# Mutating a minibinder against a fungal SSCRP protein

The surface this binder covers is mostly beta strand, with hydrophobic side chains lying among polar and acidic ones. It belongs to an SSCRP protein from leotiomyceta, and the sequence shown may be just one domain. All structures and effects on binding here are judgments from computer modelling, not measurements.

Target sequence: MKTFTITTSLALLVATISAAPSSKRQFDVSVTFNGADGASYFQAFPADDSVQPITNPLSVSSISSPGGGFCSFFGADGSETVVIGDETSIVAPPQVQVSGSCQTE

Starting binder, 66 residues: SNMSAKQLGEMVVKQLIKKGVKVTKVEENDDGTLTFYDEDGDTVTVDKHLSFNRIFIKAYKKLYKQ

Structure prediction before any mutation:
């Protein structure tokens, strides 16, 4: 069980807060994971080369980034997918993703 | 874990090729570096202890032609 100690899920709802400018020295890359039949999910990755777990069980066919980073992702069946800047990269064969990392370009 | 520098370099080669870089081989040097070679005879040498992303970025920026 990842103890994502987000104490308050509602804080995340309010996190549409908003676009408030962040003063962090690094930023997150918001990555979209696309599956079959229009299924998808998002996950933000800090652009600091740290490895982040991915726990969504969707089988992923491609991975999209809006840019700002170099990212790599590893799948449960051994896929390795690199997404450079603003692009969509194919996951071959489609499979669940288990970890990823991004850093600034 | 147990991945050797040569194995890491081969992973980077595979991904560089997927991104259109015409890499032909990678060699592990005695000084703790990896050297990537392309079809045009260009090379890039990087510290083998860098992360996958850092090695990839350095090689991609040097060897990507278009």
């Amino acid at each position: 069980m990842k103890t994502f100690t987000i104490t308050t899920s509602l804080a995340l709802l309010v996190a549409t807060i908003s676009a408030a400018p962040s003063s962090k020295r690094q930023f997150d890359v918001s990555v979209t994971f696309n599956g079959a039949d229009g299924a998808s999910y998002f996950q933000a990755f800090p652009a600091d080369d740290s490895v982040q777990p991915i726990t969504n069980p969707l089988s992923v066919s491609s991975i999209s980034s809006p840019g700002g980073g170099f990212c790599s992702f590893f799948g449960a069946d051994g896929s390795e997918t690199v997404v450079i800047g603003d692009e969509t990269s194919i996951v071959a064969p489609p499979q669940v993703q288990v970890s990823g990392s991004c850093q600034t370009e | 874990s147990n991945m050797s520098a040569k194995q890491l370099g081969e992973m980077v080669v595979k991904q560089l090729i997927k991104k259109g870089v015409k890499v032909t081989k990678v060699e592990e040097n005695d000084d703790g570096t990896l050297t990537f070679y392309d079809e045009d005879g260009d090379t890039v040498t990087v510290d083998k202890h860098l992360s996958f992303n850092r090695i990839f970025i350095k090689a991609y920026k040097k060897l990507y032609k278009q």

The binder's first helix lays M11, Q15 and K19 along a stretch of target that includes F74, E80, V82, I84 and E87. Its second helix, bearing F52, N53, R54, F56, I57 and Y60, reaches across to target F70, S72 and Q103. Each variant is built on the best design so far, called the reference, and compared with it.

## N53->L + R54->T

Binder N53 hydrogen-bonds to target D49, S72 and S101, while R54 packs against target Q103 and hydrogen-bonds to it. What happens with leucine and threonine in their places?

The pair is predicted to be very helpful, and this variant becomes the reference. L53 packs against target F70, C71, C102 and Q103, and T54 hydrogen-bonds to D49 and Q103. Leucine probably buries surface at less cost in shedding water, while threonine keeps a link to D49. Neither can be credited alone.

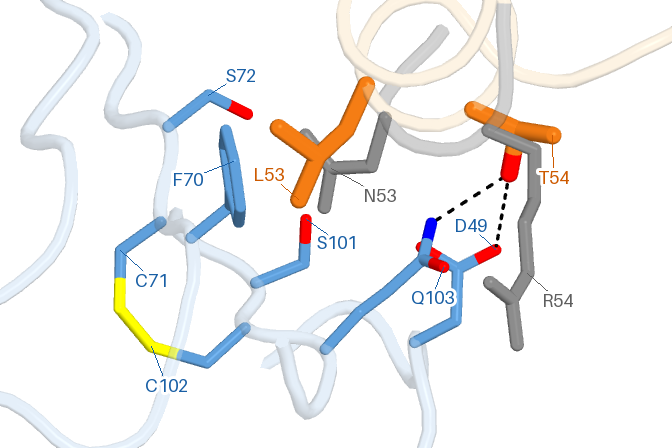
N53->L + R54->T near target D49, F70, C71, C102 and Q103, with old side chains gray, new ones orange and target residues blue. Throughout, dashed lines are the polar contacts of just the one model drawn; a bond that most other predictions lack is treated as absent in the text.

## K19->E + F56->M

Binder K19 packs on target V82 and I84, hydrogen-bonds to S89 and the V82 backbone, and forms a salt bridge with E87. Binder F56 rests on target F70, V82 and I84. How do glutamate and methionine compare?

They are predicted to be very harmful, leaving no reliable bound pose. Glutamate would put a negative charge near E87, and methionine lacks the broad face of a ring, so either could be responsible.

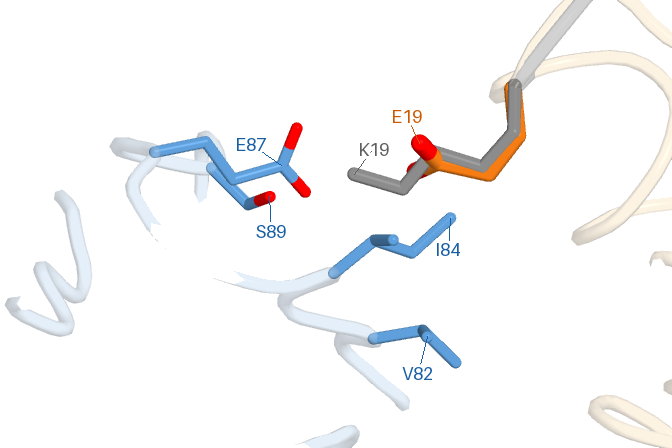
K19->E, overlaid on the reference pose, with target V82, I84, E87 and S89.

## F52->W + I57->M

In the second helix, F52 touches target S72 and V82, and I57 touches target F70 and Q103. What does larger or longer hydrophobic material do here?

The prediction is severe harm, and the model cannot place the binder with confidence. Tryptophan may be too bulky, or flexible methionine may fit less snugly than branched isoleucine.

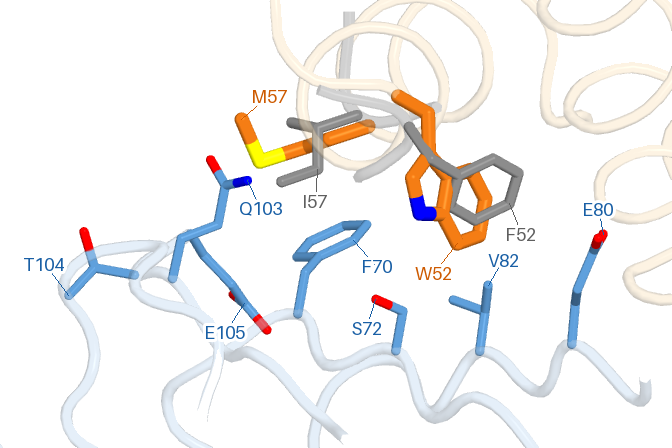
F52->W + I57->M beside target F70, S72, V82 and Q103.

## Y60->L + K61->I

Further along, binder Y60 packs on target F70 and I84, while K61 only grazes F70 and E105. How does this end of the helix respond to two aliphatic side chains?

This variant is predicted to be strongly harmful, and its docking is uncertain. Leucine may not span F70 and I84 as the ring does, and isoleucine gives up a positive charge near acidic E105.

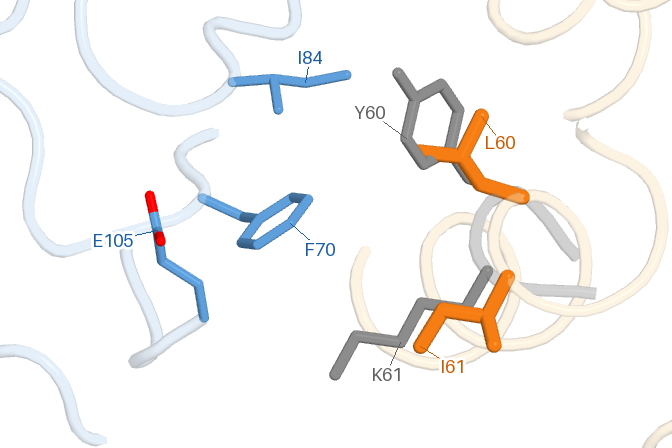
Y60->L + K61->I with target F70, I84 and E105.

## Q15->R + F56->M

Binder Q15 packs on target E80 and V82 and hydrogen-bonds to the E80 backbone. What if it becomes arginine, while methionine replaces the F56 ring on target F70, V82 and I84?

Considerable harm is predicted, with no dependable pose. Arginine might suit E80 in charge yet be too long for the backbone bond. Both variants carrying F56->M fare badly, which casts suspicion on that mutation without isolating it.

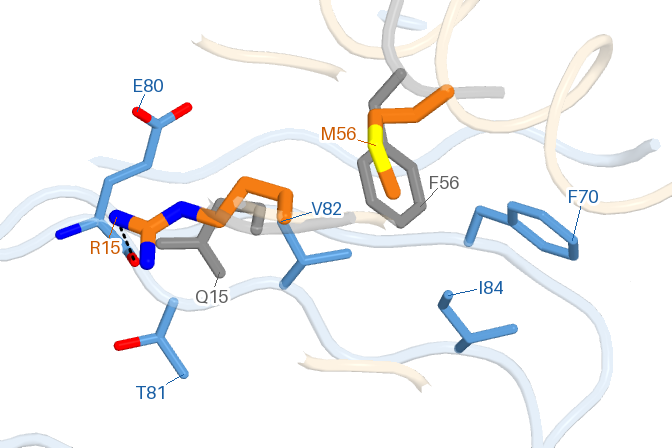
Q15->R + F56->M near target F70, E80, V82 and I84.

## Q15->L + K19->V

Binder Q15 and K19 both hydrogen-bond to the target backbone, at E80 and V82, and both also pack on V82. Can hydrophobic side chains do their job?

The swap is predicted to be highly harmful, and no convincing complex emerges. Neither new side chain can form hydrogen bonds or pair with E87. Those directional contacts plausibly help align the helix with the strand.

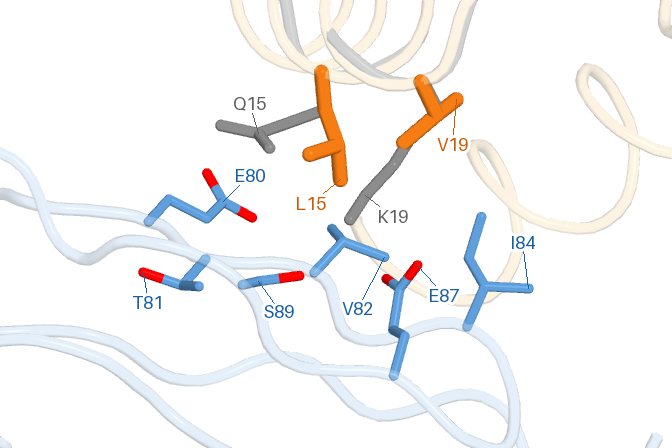
Q15->L + K19->V, superimposed on the reference pose, with target E80, V82, I84 and E87.

## S51->H + F52->Y

Binder S51, in a loop, hydrogen-bonds to target D49, and its neighbor F52 packs on S72 and V82. What comes of an imidazole at one and an added hydroxyl at the other?

Together they are predicted to do great harm. H51 keeps the bond to D49 and packs against it too, but Y52 merely brushes S72, E80 and V82. The hydroxyl may keep the ring from settling, though the bulkier histidine could also contribute.

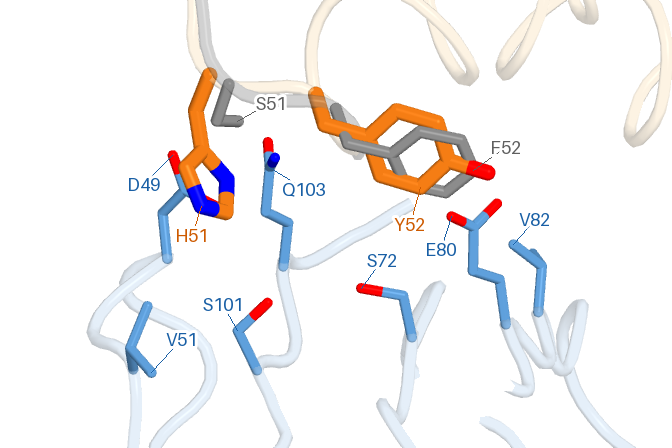
S51->H + F52->Y with target D49, S72, E80 and V82.

## Q15->N + H49->N

Binder Q15 touches target E80 and V82 and bonds to the E80 backbone, whereas binder H49, in a loop, has no lasting target contact. What does asparagine do at both?

The combination is predicted to be helpful, and the new reference carries both mutations. N15 retains the backbone bond and the packing on V82, though it no longer packs on E80. N49 stays off the target, and binder L53 gains contact with S72. The shorter amide may let the binder seat more closely, but an indirect effect of N49 is also possible.

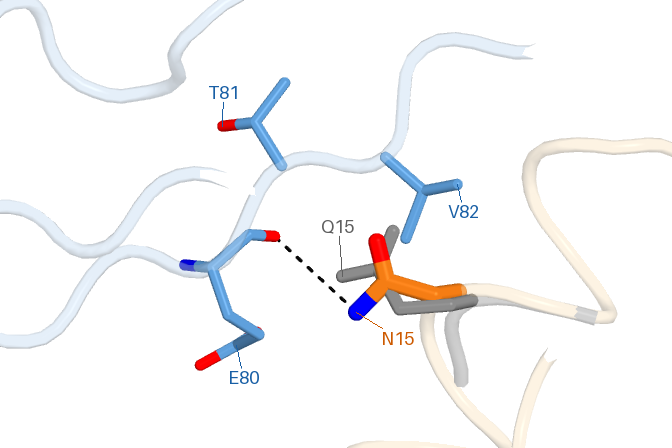
Q15->N beside target E80, T81 and V82.

## K19->M + L53->V

Binder K19 links target V82, I84, E87 and S89, and L53 now covers F70, C71, S72, C102 and Q103. How do an uncharged chain at 19 and a shorter one at 53 fare?

They are predicted to be very harmful, and the binder's position becomes uncertain. Methionine mimics lysine's hydrocarbon stem but lacks its charged tip. Valine may fall short of the surface leucine reaches, and it suits helices less well.

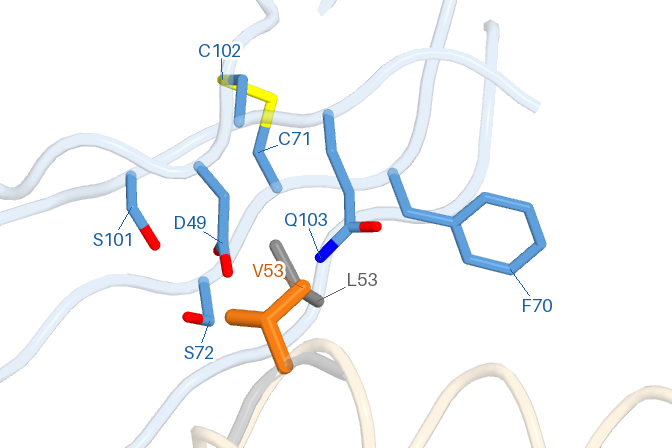
L53->V, laid onto the reference pose, with target F70, C71, S72, C102 and Q103.

## N15->E + K18->Q

Binder N15 bonds to the backbone of target E80 and packs on V82, while K18 makes glancing contact with E80. What follows from making this patch more negative?

A large harmful effect is predicted. E15 still packs on V82 but loses the backbone bond, and Q18 has no stable contact. A carboxylate cannot donate a hydrogen bond as an amide does, and the shift in charge probably sits poorly beside E80.

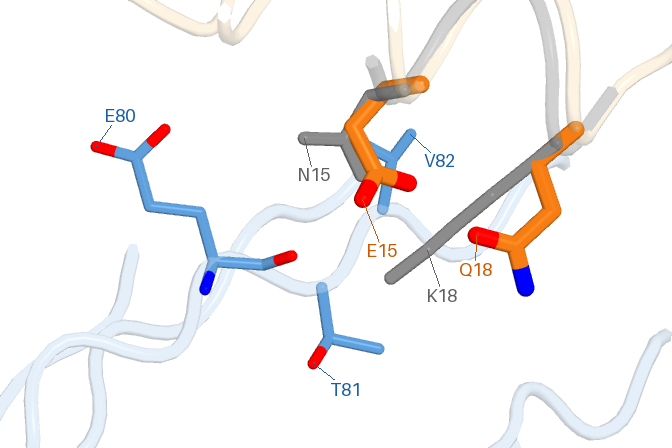
N15->E + K18->Q with target E80, T81 and V82.

## M11->K + K19->M

Binder M11 packs against target E80, and K19 holds V82, I84, E87 and S89. What if the two trade side chains?

The exchange is predicted to be deeply harmful, yielding no trustworthy pose. Any attraction between K11 and E80 apparently fails to compensate. Every variant lacking K19 loses its pose, suggesting that this lysine matters, although each also carries another mutation.

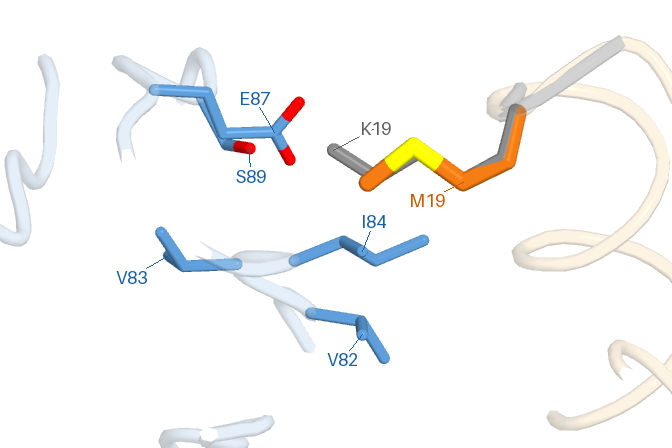
K19->M, placed on the reference pose, with target V82, I84, E87 and S89.

## Y64->F

Binder Y64 lies in a loop near the C-terminus, with no persistent target contact. Does its hydroxyl matter?

Removing it is predicted to be harmless but no help, so the reference keeps tyrosine. F64 likewise stays clear of the target, which probably explains the indifference.

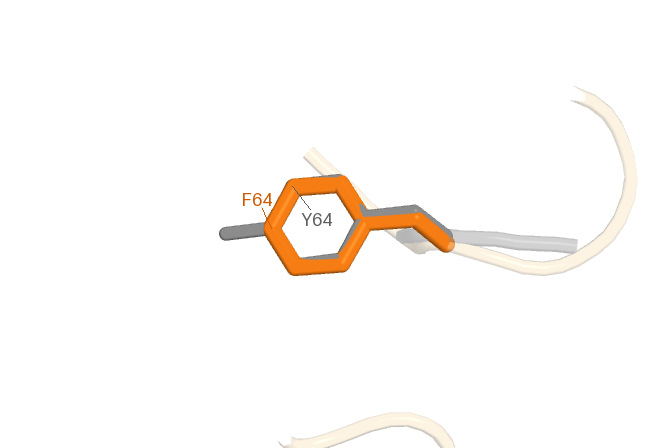
Y64->F, with no target residue near enough to draw.

## E10->K

Binder E10, in the first helix, also has no steady contact with the target. What does reversing its charge do?

This mutation is predicted to be helpful and joins the reference. K10 makes no steady contact either, but binder M11 gains packing on target F74, while F52 loses packing on E80. These shifts do not clearly explain the gain. Longer-range attraction to an acidic surface is one possibility.

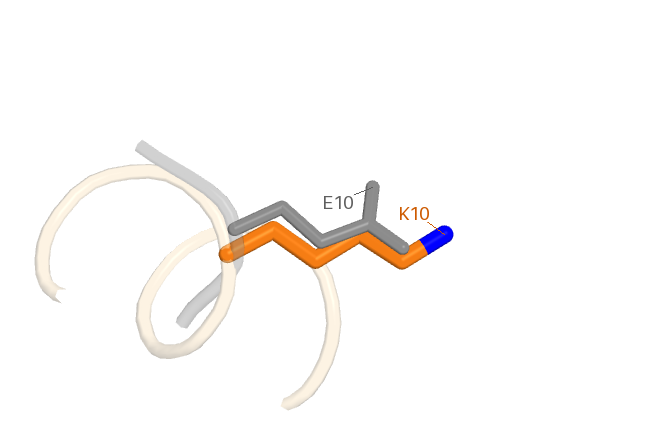
E10->K, with no target residue within drawing range.

## F56->L + I57->L

Binder F56 spans target F70, V82 and I84, and I57 packs on F70 and Q103. Is leucine equivalent at these positions?

The change is predicted to be severely harmful. L57 keeps the same partners, but L56 no longer reaches I84. Elsewhere, binder M11 loses F74, and L53 trades S72 for S101. As with methionine at 56, the missing ring is a likely cause, though leucine's shape at 57 may matter too.

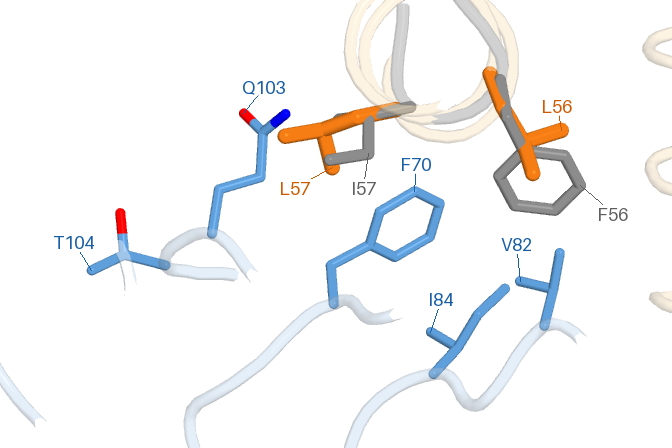
F56->L + I57->L against target F70, V82, I84 and Q103.

## T54->D

Binder T54 hydrogen-bonds to target D49 and Q103. How does aspartate, another small polar residue, behave there?

On its own, it is predicted to be very harmful. D54 keeps the bond to Q103 but puts its negative charge close to D49. Binder S51 also loses its bond to D49, and binder K14 its salt bridge with E80. Repulsion probably disturbs how the whole binder sits.

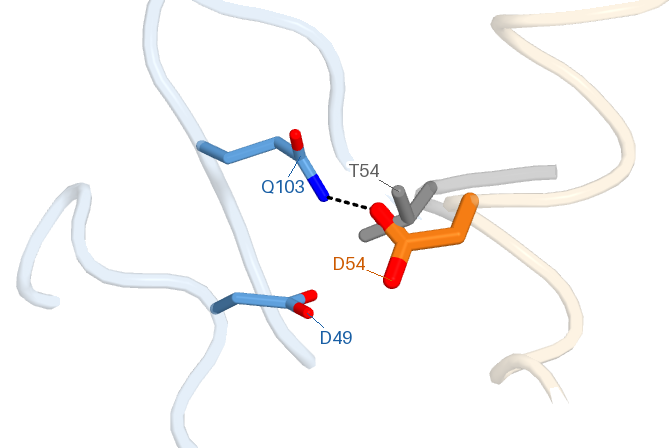
T54->D beside target D49 and Q103.

## F52->Y + L53->N

Binder F52 packs on target S72, F74 and V82, and L53 on F70, C71, S72 and C102. What if both turn more polar, with 53 returning to asparagine?

The predicted harm is large, and the reference stands. N53 hydrogen-bonds to D49, S72 and S101 and packs on Q103, while Y52 exchanges F74 for E80. Binder T54 loses D49, and both F56 and Y60 come away from F70. The new hydrogen bonds seem a poor trade for covering F70, although tyrosine, unfavorable in its earlier pairing too, may share the blame.

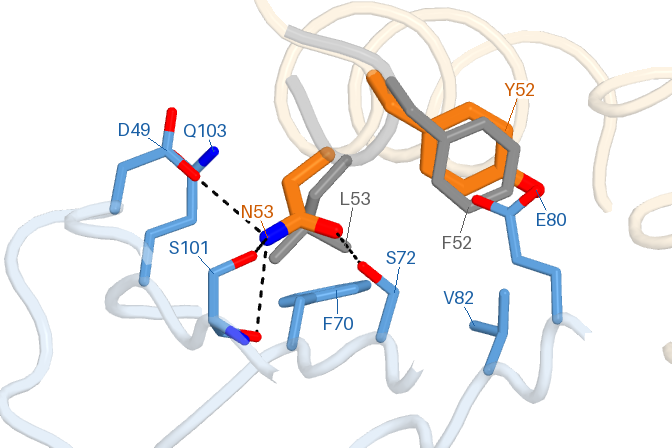
F52->Y + L53->N with target D49, F70, S72, E80, V82 and S101.

## The resulting design

The best design carries E10->K + Q15->N + H49->N + N53->L + R54->T. It is predicted to bind far better than the starting binder, with a confidently modelled interface.

Final sequence: SNMSAKQLGKMVVKNLIKKGVKVTKVEENDDGTLTFYDEDGDTVTVDKNLSFLTIFIKAYKKLYKQ

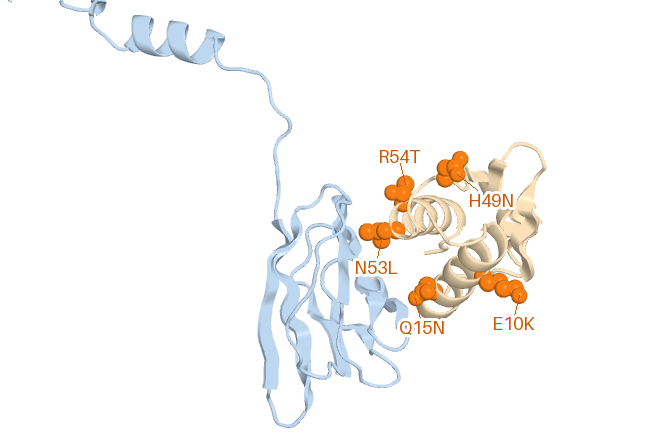
The final complex, with the target pale blue, the binder pale orange and side chains that differ from the start as orange spheres.

## What this target wants from a binder

The predictions favor a hydrophobic second helix over target F70, S72, V82 and I84: phenylalanine at binder positions 52 and 56, leucine at 53, isoleucine at 57 and tyrosine at 60. Around it, they favor small hydroxyl side chains at 51 and 54 for target D49, and K61 meets E105.

On the first helix, they favor lysine at 19, which both packs on the strand and pairs with E87, and a short amide at 15 beside V82. M11 covers F74, K14 pairs with E80, and lysine is preferred to glutamate at 10 despite lacking a steady contact.

They disfavor acidic side chains near target D49, E80 or E87, removing the amine at 19, enlarging the ring at 52, and replacing the rings at 56 or 60 with aliphatic chains. Most of these preferences come from paired mutations, so the firmest are the two tested alone: lysine over glutamate at 10, and threonine over aspartate at 54.